Engineer: The target is a PTS EIIB type-3 domain-containing protein from Massilimicrobiota.

Target sequence: MFNVIVCCTSGMSSNLLASKMNKLILSKNYHISLHVCGLYMLETGLKVKPDIILLTPYVKYARRKIERLYKDIPILDISMEEYGTMDVEEILDRIWKELSQK

Starting minibinder sequence: SSDDDEEDLKLLKKSVKILRKAGASKKKIKKLKKAFENIAKGKSIEKLSEDAAAIFAIFYLFRKKLSPKEARILDRFYLAADARAGRRAKRLQ

Structure prediction before any mutation:
Amino acid sequence: MFNVIVCCTSGMSSNLLASKMNKLILSKNYHISLHVCGLYMLETGLKVKPDIILLTPYVKYARRKIERLYKDIPILDISMEEYGTMDVEEILDRIWKELSQK
Amino acid sequence: SSDDDEEDLKLLKKSVKILRKAGASKKKIKKLKKAFENIAKGKSIEKLSEDAAAIFAIFYLFRKKLSPKEARILDRFYLAADARAGRRAKRLQ
């Protein structure tokens, strides 16, 4: 079971992304547990050890801080295109490629 | 807060002008305004998420036609709308 973190602002649009991703994860029987959290939760400590962290477009500015807090954890940026079109198949393909190389 | 509402409406008006200049149809503008209005009245997490995402999707469609200054205004509007949806969702829980 891989723990995948989706880091977002405090808003709501990332919940739609996560819902669509969860449906695809279940349909493909991937061993992924998806966790959506804000930047504050990342900074104060997660209850699970992440295998990969995804940054939504408006939290990319915090990448360096997140790298310091989660040394050796892969970090992927979700592009404006992926987020705007909700291209969850592309996002999951990128996640799986990253996890399979580790 | 009425101050937050006034600021958000100001950003909406600016965003509409920018999007119309960039070629957004009246139908797209109506969809944007409806999504923003629905956020204040949202009754489910799913609907709030859909409305916030719809605002971003419309912004994304026109992003390449915007100056950096115009894009920053739309970014501010989206972030304000998304945060408003988040606050509404917390009250539903």

Analyst: Every structure and every effect on binding described here comes from computation, not experiment.

Engineer: With the starting binder as the baseline, what happens with tyrosine in place of Ile45, histidine in place of Ala57, tyrosine in place of Arg63 and asparagine in place of Ala83?

Analyst: Predicted binding is weaker, so the baseline stays. Ile45, in the binder's third helix, rests against the target's Met12, while the other three original residues only graze the target. The mutant cannot be placed reliably, and no single swap can be blamed.

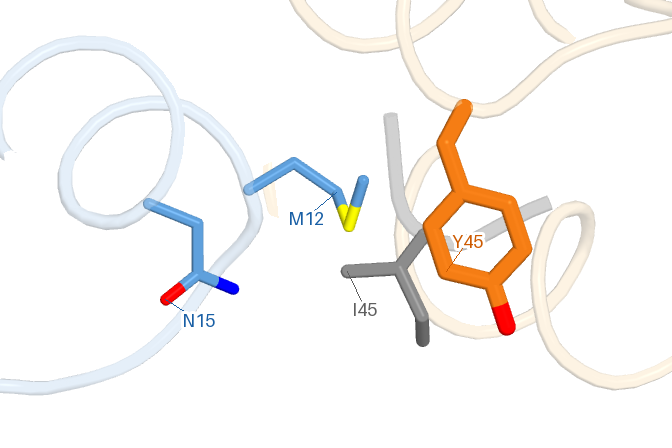
Tyrosine in place of Ile45 near target Met12 and Asn15, with the old side chain gray, the new one orange and target residues blue. Only one of the repeated predictions is pictured each time, with dashes for its possible hydrogen bonds; the description keeps to bonds found in a majority of the models.

Engineer: What about leucine in place of Gly86, in the binder's fourth helix?

Analyst: Predicted binding is essentially unchanged, and the swap is not kept. Glycine hardly reaches the target's Ser10 and Met12, whereas leucine lies against both, but the added contact brings no clear benefit here.

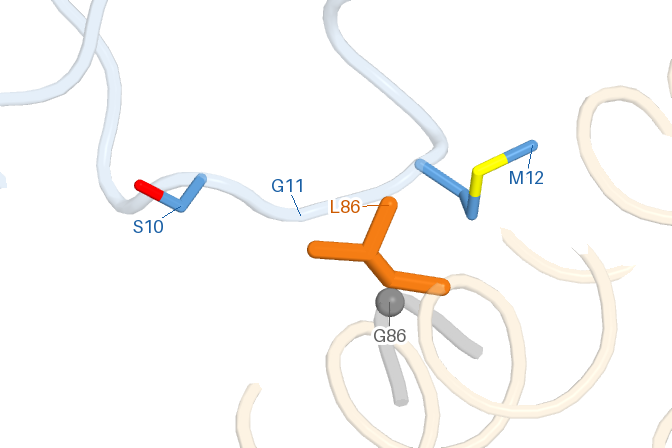
Leucine in place of Gly86, beside target Ser10, Gly11 and Met12.

Engineer: And alanine in place of Ser49, in the third helix?

Analyst: That is predicted to strengthen binding, and it becomes the baseline. Serine hydrogen-bonds to the backbone of target Met12 and touches target Leu16. Alanine gives up the bond and packs against both residues. A small nonpolar group plausibly suits these greasy neighbors better than a hydroxyl, which is costly to take out of water.

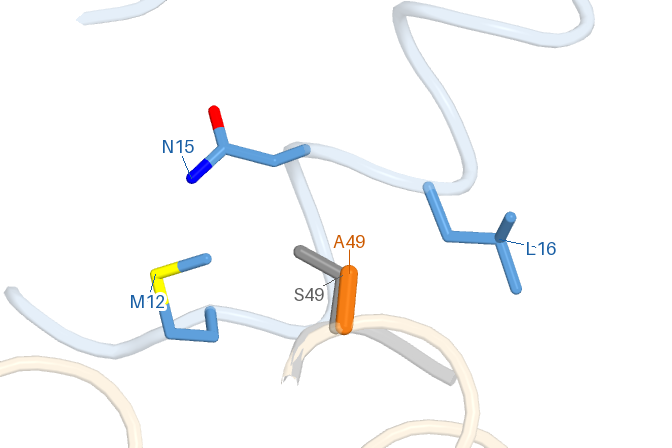
Alanine in place of Ser49, with target Met12, Asn15 and Leu16.

Engineer: How does phenylalanine in place of Tyr78 fare?

Analyst: It is computed to be favorable and is carried forward with Ala49. This fourth-helix ring loses its hydrogen bond to target Ser13 but stays against Ser13 and target Tyr58. Binder Asp82 gains a hydrogen bond to Ser13, and binder Ala49 now reaches target Asn15. Removing the hydroxyl may let the serine pair with a better, charged partner.

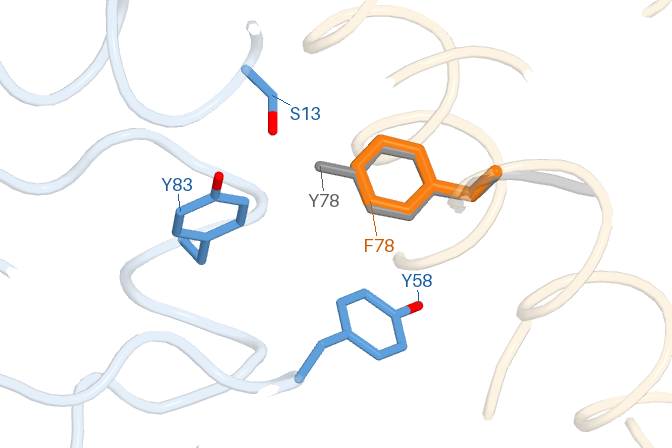
Phenylalanine in place of Tyr78, with target Ser13, Tyr58 and Tyr83.

Engineer: Suppose the binder has lysine in place of Ile45, serine in place of Ala49, tyrosine in place of Phe78 and lysine in place of Ala83.

Analyst: This mutant is predicted to weaken binding and is dropped. Lys45 leans on target Met12, which isoleucine only brushes in this baseline, and Lys83 loses alanine's faint contact with target Gly11. Both restored hydroxyls regain their hydrogen bonds, while binder Asp82 loses its new one to target Ser13. Undoing two favorable swaps could explain the result, though the lysines may contribute.

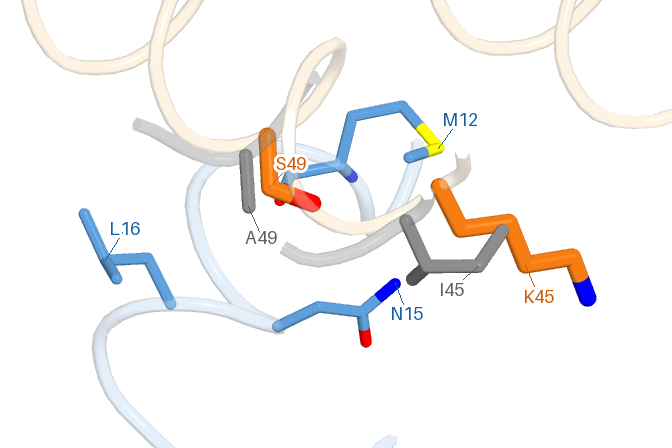
Serine in place of Ala49 and lysine in place of Ile45, near target Met12, Asn15 and Leu16.

Engineer: What does isoleucine in place of Leu48 do?

Analyst: Predicted binding is much weaker, so leucine stays. Isoleucine makes fuller contact with target Met12, and binder Arg63 gains contact with target Met80, so the contacts don't explain the loss. Branching next to the backbone may suit the third helix poorly here.

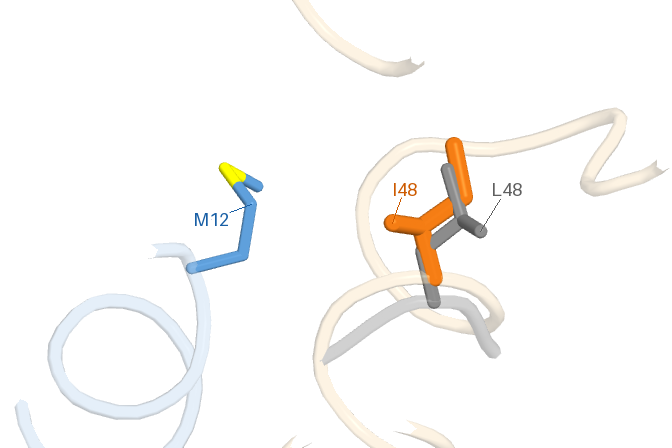
Isoleucine in place of Leu48, beside target Met12.

Engineer: And serine in place of Glu37, in the binder's second helix?

Analyst: It is computed to be about neutral and is not adopted. Neither side chain makes lasting contact with the target, which probably explains the indifference.

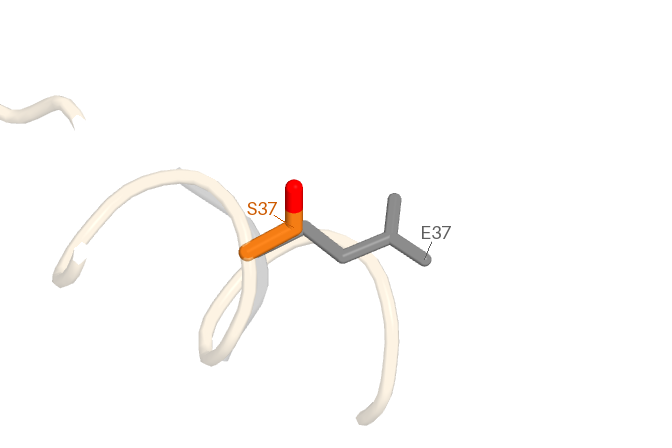
Serine in place of Glu37, with no target residue near enough to draw.

Engineer: Take tryptophan in place of Glu46, isoleucine in place of Ala85, and valine in place of both Gly86 and Ala89.

Analyst: Together they are predicted to weaken binding greatly, and the baseline holds. Binder Glu46 has no stable target contact, but Ala85 and Ala89 sit against target Met12, with Gly86 close by. Three branched side chains might crowd that methionine or strain the fourth helix, though there is no dependable model of the complex to confirm it.

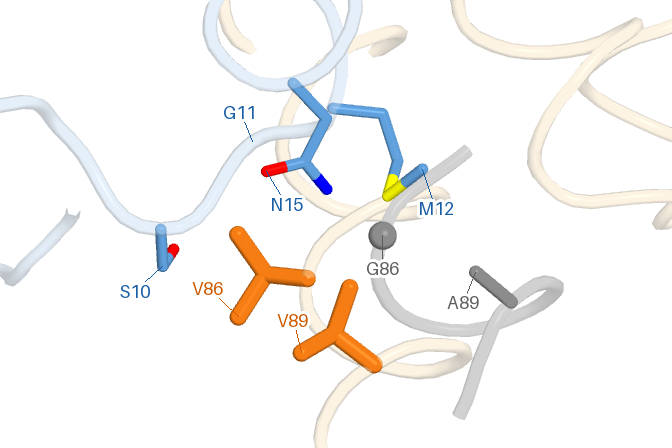
Valine in place of Ala89 and Gly86, overlaid on the baseline pose near target Ser10, Gly11, Met12 and Asn15.

Engineer: What about proline in place of Glu46, glutamate in place of Asp75, phenylalanine in place of Leu79 and leucine in place of Ala89?

Analyst: That set is computed to be strongly unfavorable and is discarded. In the baseline, binder Asp75 hydrogen-bonds to target Tyr58, Leu79 packs against the same residue, and Ala89 meets target Met12. Enlarging all three could spoil the fit, and proline could disturb the third helix. The mutant's placement is uncertain, and the causes can't be separated.

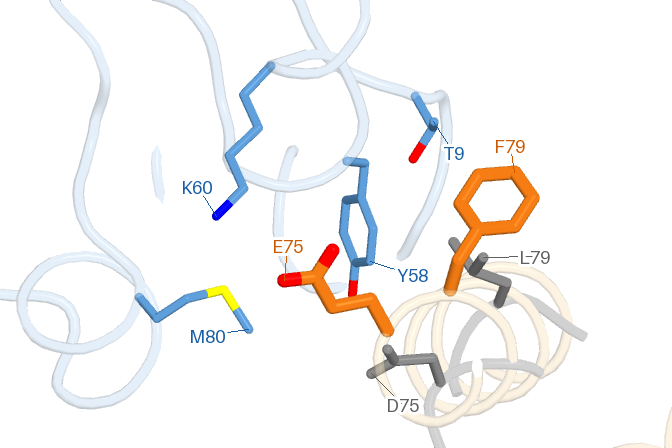
Phenylalanine in place of Leu79 and glutamate in place of Asp75, with target Thr9, Tyr58, Lys60 and Met80.

Engineer: And lysine in place of each of Leu48, Ala49 and Glu50, with glutamine in place of Asp82?

Analyst: Predicted binding is weaker, so none is kept. The binder docks differently. Its positions 48 to 50 leave the target's Met12 and Leu16 patch, with only Lys49 skimming target Gly84 and Thr85. Where Asp82 bonds to the backbone of target Met12 and Ser13, glutamine bonds to that of Gly84 and touches target Leu16 and Met86. The shift toward positive charge may disfavor the original arrangement.

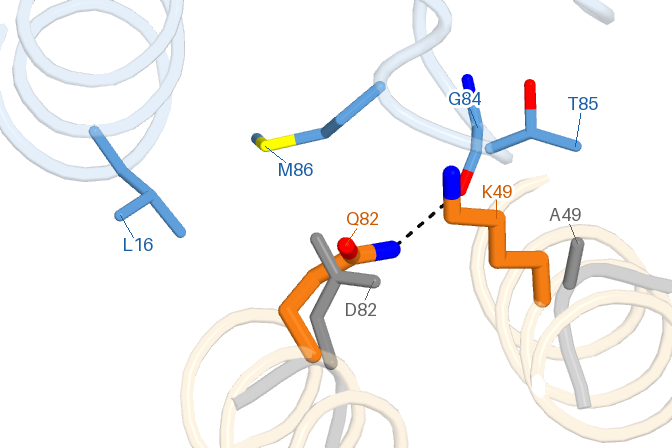
Glutamine in place of Asp82 and lysine in place of Ala49, with the old binder overlaid on the new pose near target Leu16, Gly84, Thr85 and Met86.

Engineer: What does serine in place of Glu50 do?

Analyst: It is predicted to weaken binding, and glutamate stays. From the third helix, glutamate lies against target Leu16, while serine scarcely reaches it. Lost reach may be part of the cost, despite a new contact between binder Arg63 and target Met80.

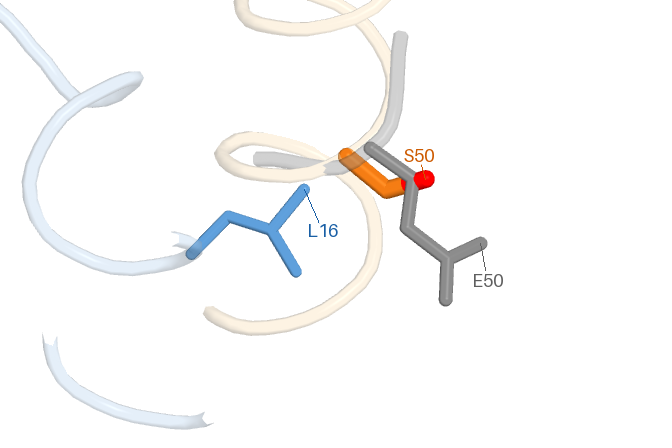
Serine in place of Glu50, beside target Leu16.

Engineer: How about tyrosine in place of Phe56?

Analyst: Predicted binding is far weaker, so the baseline stands. This third-helix phenylalanine nestles among the target's Tyr58, Met80, Tyr83 and Gly84. Tyrosine loses Met80, and binder Ala49 and Ala53 lose target Asn15 and Leu16, respectively, although binder Arg63 picks up Met80. The largely nonpolar pocket seems to accommodate an extra hydroxyl poorly.

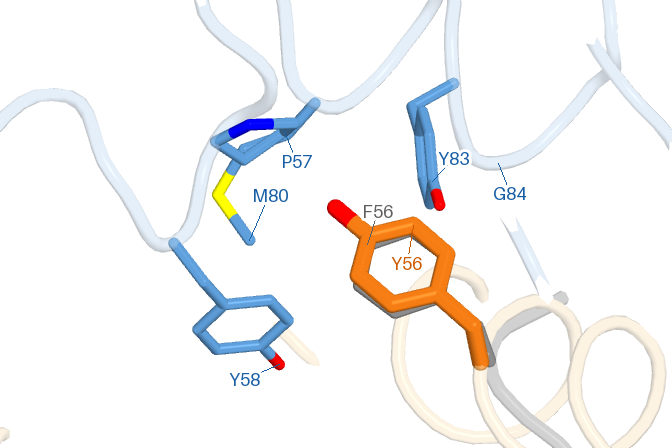
Tyrosine in place of Phe56, among target Pro57, Tyr58, Met80, Tyr83 and Gly84.

Engineer: Consider aspartate in place of Glu46, valine in place of Phe56, arginine in place of Gly86 and methionine in place of Ala89.

Analyst: The combination is computed to be highly unfavorable and is set aside. No trustworthy docking emerges. Valine probably underfills the pocket that binder Phe56 occupies, but the longer side chains at 86 and 89, beside target Met12, could also matter. Binder position 46 starts with no steady contact to lose.

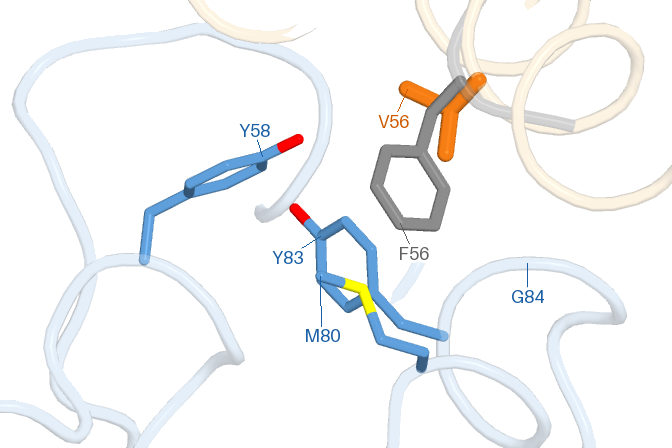
Valine in place of Phe56, overlaid on the baseline pose with target Tyr58, Met80, Tyr83 and Gly84.

Engineer: And leucine in place of Glu50?

Analyst: Predicted binding is weaker, and the swap is dropped. Leucine keeps the contact with target Leu16, but binder Ala49 loses target Met12 and Asn15, and binder Ala53 loses Leu16. Taken with the serine mutant, this suggests that position 50 must reach Leu16 without unsettling its neighbors.

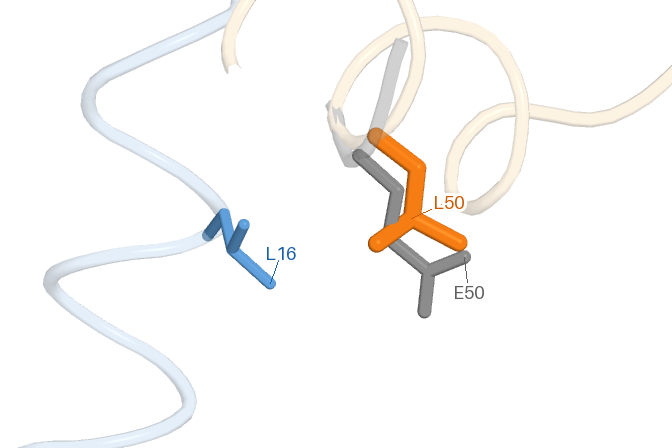
Leucine in place of Glu50, beside target Leu16.

Engineer: What happens with methionine in place of Phe56?

Analyst: It is predicted to weaken binding sharply, so phenylalanine remains. Of the ring's target partners, methionine keeps only Tyr83. The binder's Ala49, Ala52 and Ala53 also lose contacts, while its Arg63, Leu79 and Asp82 gain some. A flexible chain apparently cannot fill this pocket as a flat ring does.

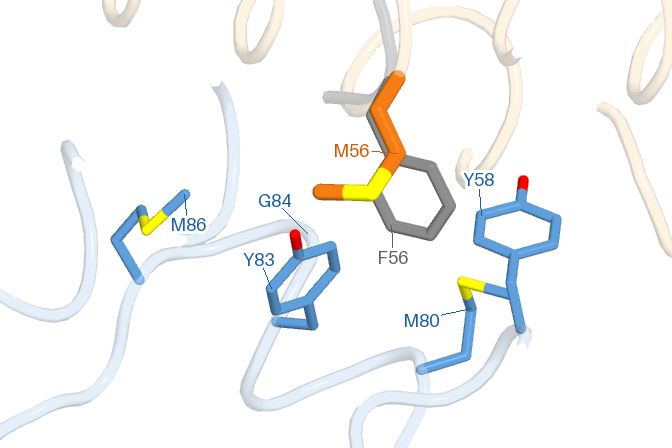
Methionine in place of Phe56, among target Tyr58, Met80, Tyr83, Gly84 and Met86.

Engineer: What about aspartate in place of Lys21, proline in place of Ile45, arginine in place of Ala83 and leucine in place of Gly86?

Analyst: Predicted binding is much stronger, and all four enter the baseline. Leu86 covers target Ser10, Gly11 and Met12, where glycine makes little contact, and binder Leu79 gains target Thr9. Arg83 only grazes target Ser10 and Gly11, Pro45 brushes Met12 as isoleucine does, and position 21, in the first helix, stays off the interface. Leu86 alone is neutral in the starting binder, so the gain can't be assigned to any one swap.

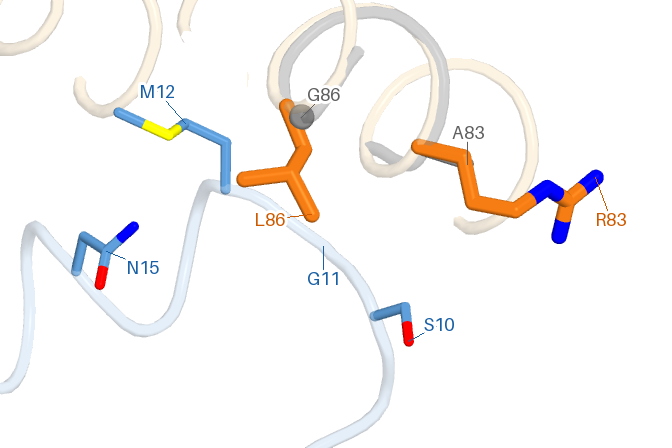
Leucine in place of Gly86 and arginine in place of Ala83, near target Ser10, Gly11, Met12 and Asn15.

Engineer: And glycine in place of Ala52, glutamate in place of both Ala57 and Phe59, and proline in place of Asp75?

Analyst: These are computed to be very unfavorable and are not kept. The binder shifts to another pose, losing Ala52's packing against target Ser13 and Asp75's hydrogen bond to target Tyr58. Its positions 57 and 59, previously making little or no contact, now touch target Tyr61 and bond to target Ser10, respectively. Glycine and proline may also destabilize the two contacting helices.

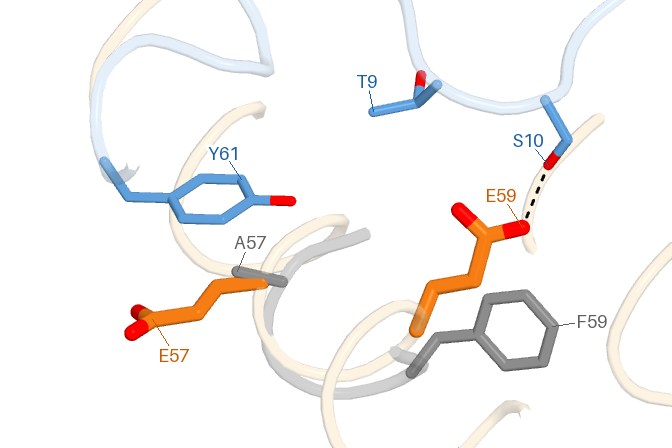
Glutamate in place of Phe59 and Ala57, with the old binder overlaid on the new pose near target Thr9, Ser10 and Tyr61.

Engineer: How does leucine in place of Asp82 fare?

Analyst: Predicted binding is far weaker, so aspartate stays. It hydrogen-bonds to the backbone of target Met12 and Ser13 and to the Ser13 side chain. Those residues begin a helix, where exposed amide groups typically welcome a negative charge. Leucine's side chain cannot make such bonds, which may be why the mutant finds no convincing position.

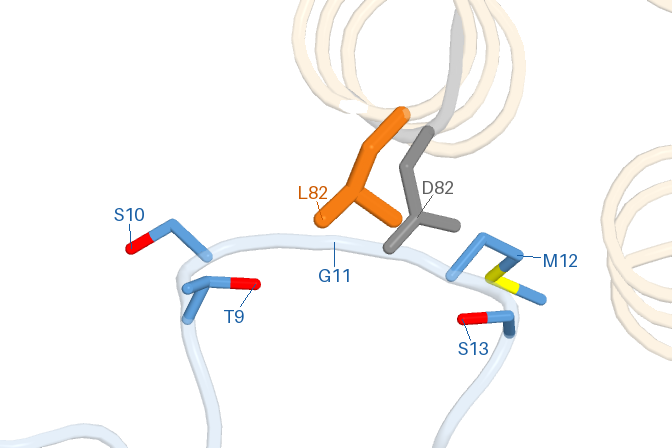
Leucine in place of Asp82, overlaid on the baseline pose beside target Thr9 through Ser13.

Engineer: What about alanine in place of Arg83?

Analyst: Predicted binding hardly changes, and the baseline keeps arginine. Either residue only skims target Ser10 and Gly11, so the arginine appears unnecessary for the earlier gain.

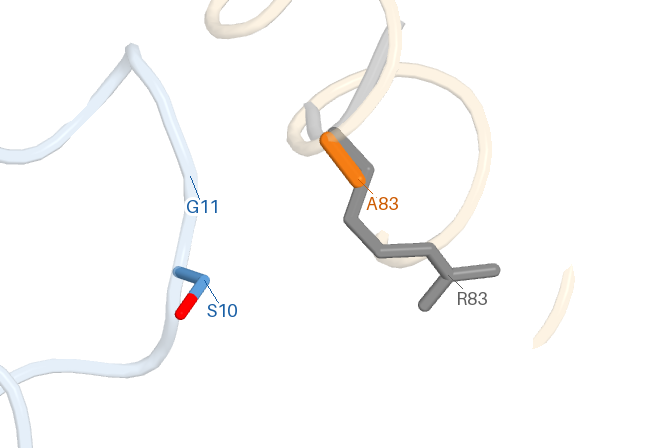
Alanine in place of Arg83, near target Ser10 and Gly11.

Engineer: Which design is best overall?

Analyst: The one carrying Asp21, Pro45, Ala49, Phe78, Arg83 and Leu86. Its interface is modelled with confidence, and its predicted binding is much stronger than the starting binder's.

Final sequence: SSDDDEEDLKLLKKSVKILRDAGASKKKIKKLKKAFENIAKGKSPEKLAEDAAAIFAIFYLFRKKLSPKEARILDRFFLAADRRALRRAKRLQ

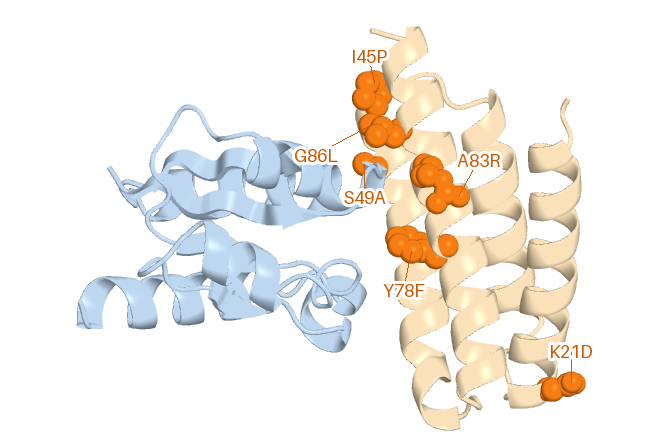
The whole final complex, with the target pale blue, the binder pale orange and side chains that differ from the start as orange spheres.

Engineer: So what does this target want from a binder?

Analyst: The predictions favor two anchors on the binder's third and fourth helices: phenylalanine at 56, in the pocket formed by target Tyr58, Met80, Tyr83 and Gly84, and aspartate at 82, bonding to target Met12 and Ser13. Alanine at binder position 49 and phenylalanine at 78 are preferred to their hydroxyl-bearing counterparts, along with leucine at 48 and glutamate at 50.

Around these, the binder's Asp75 and Leu79 hold target Tyr58, its Tyr60 and Arg63 meet target Met80, and its Ala85, Leu86 and Ala89 surround target Met12. Leu86 is favored as part of a set with Asp21 and Pro45, whose separate contributions are unknown.

The predictions argue against tyrosine or methionine at 56, leucine at 82, isoleucine at 48, and serine or leucine at 50. More tentatively, since the evidence comes only from combined swaps, they also discourage bulk at 89 and a run of lysines at 48 to 50.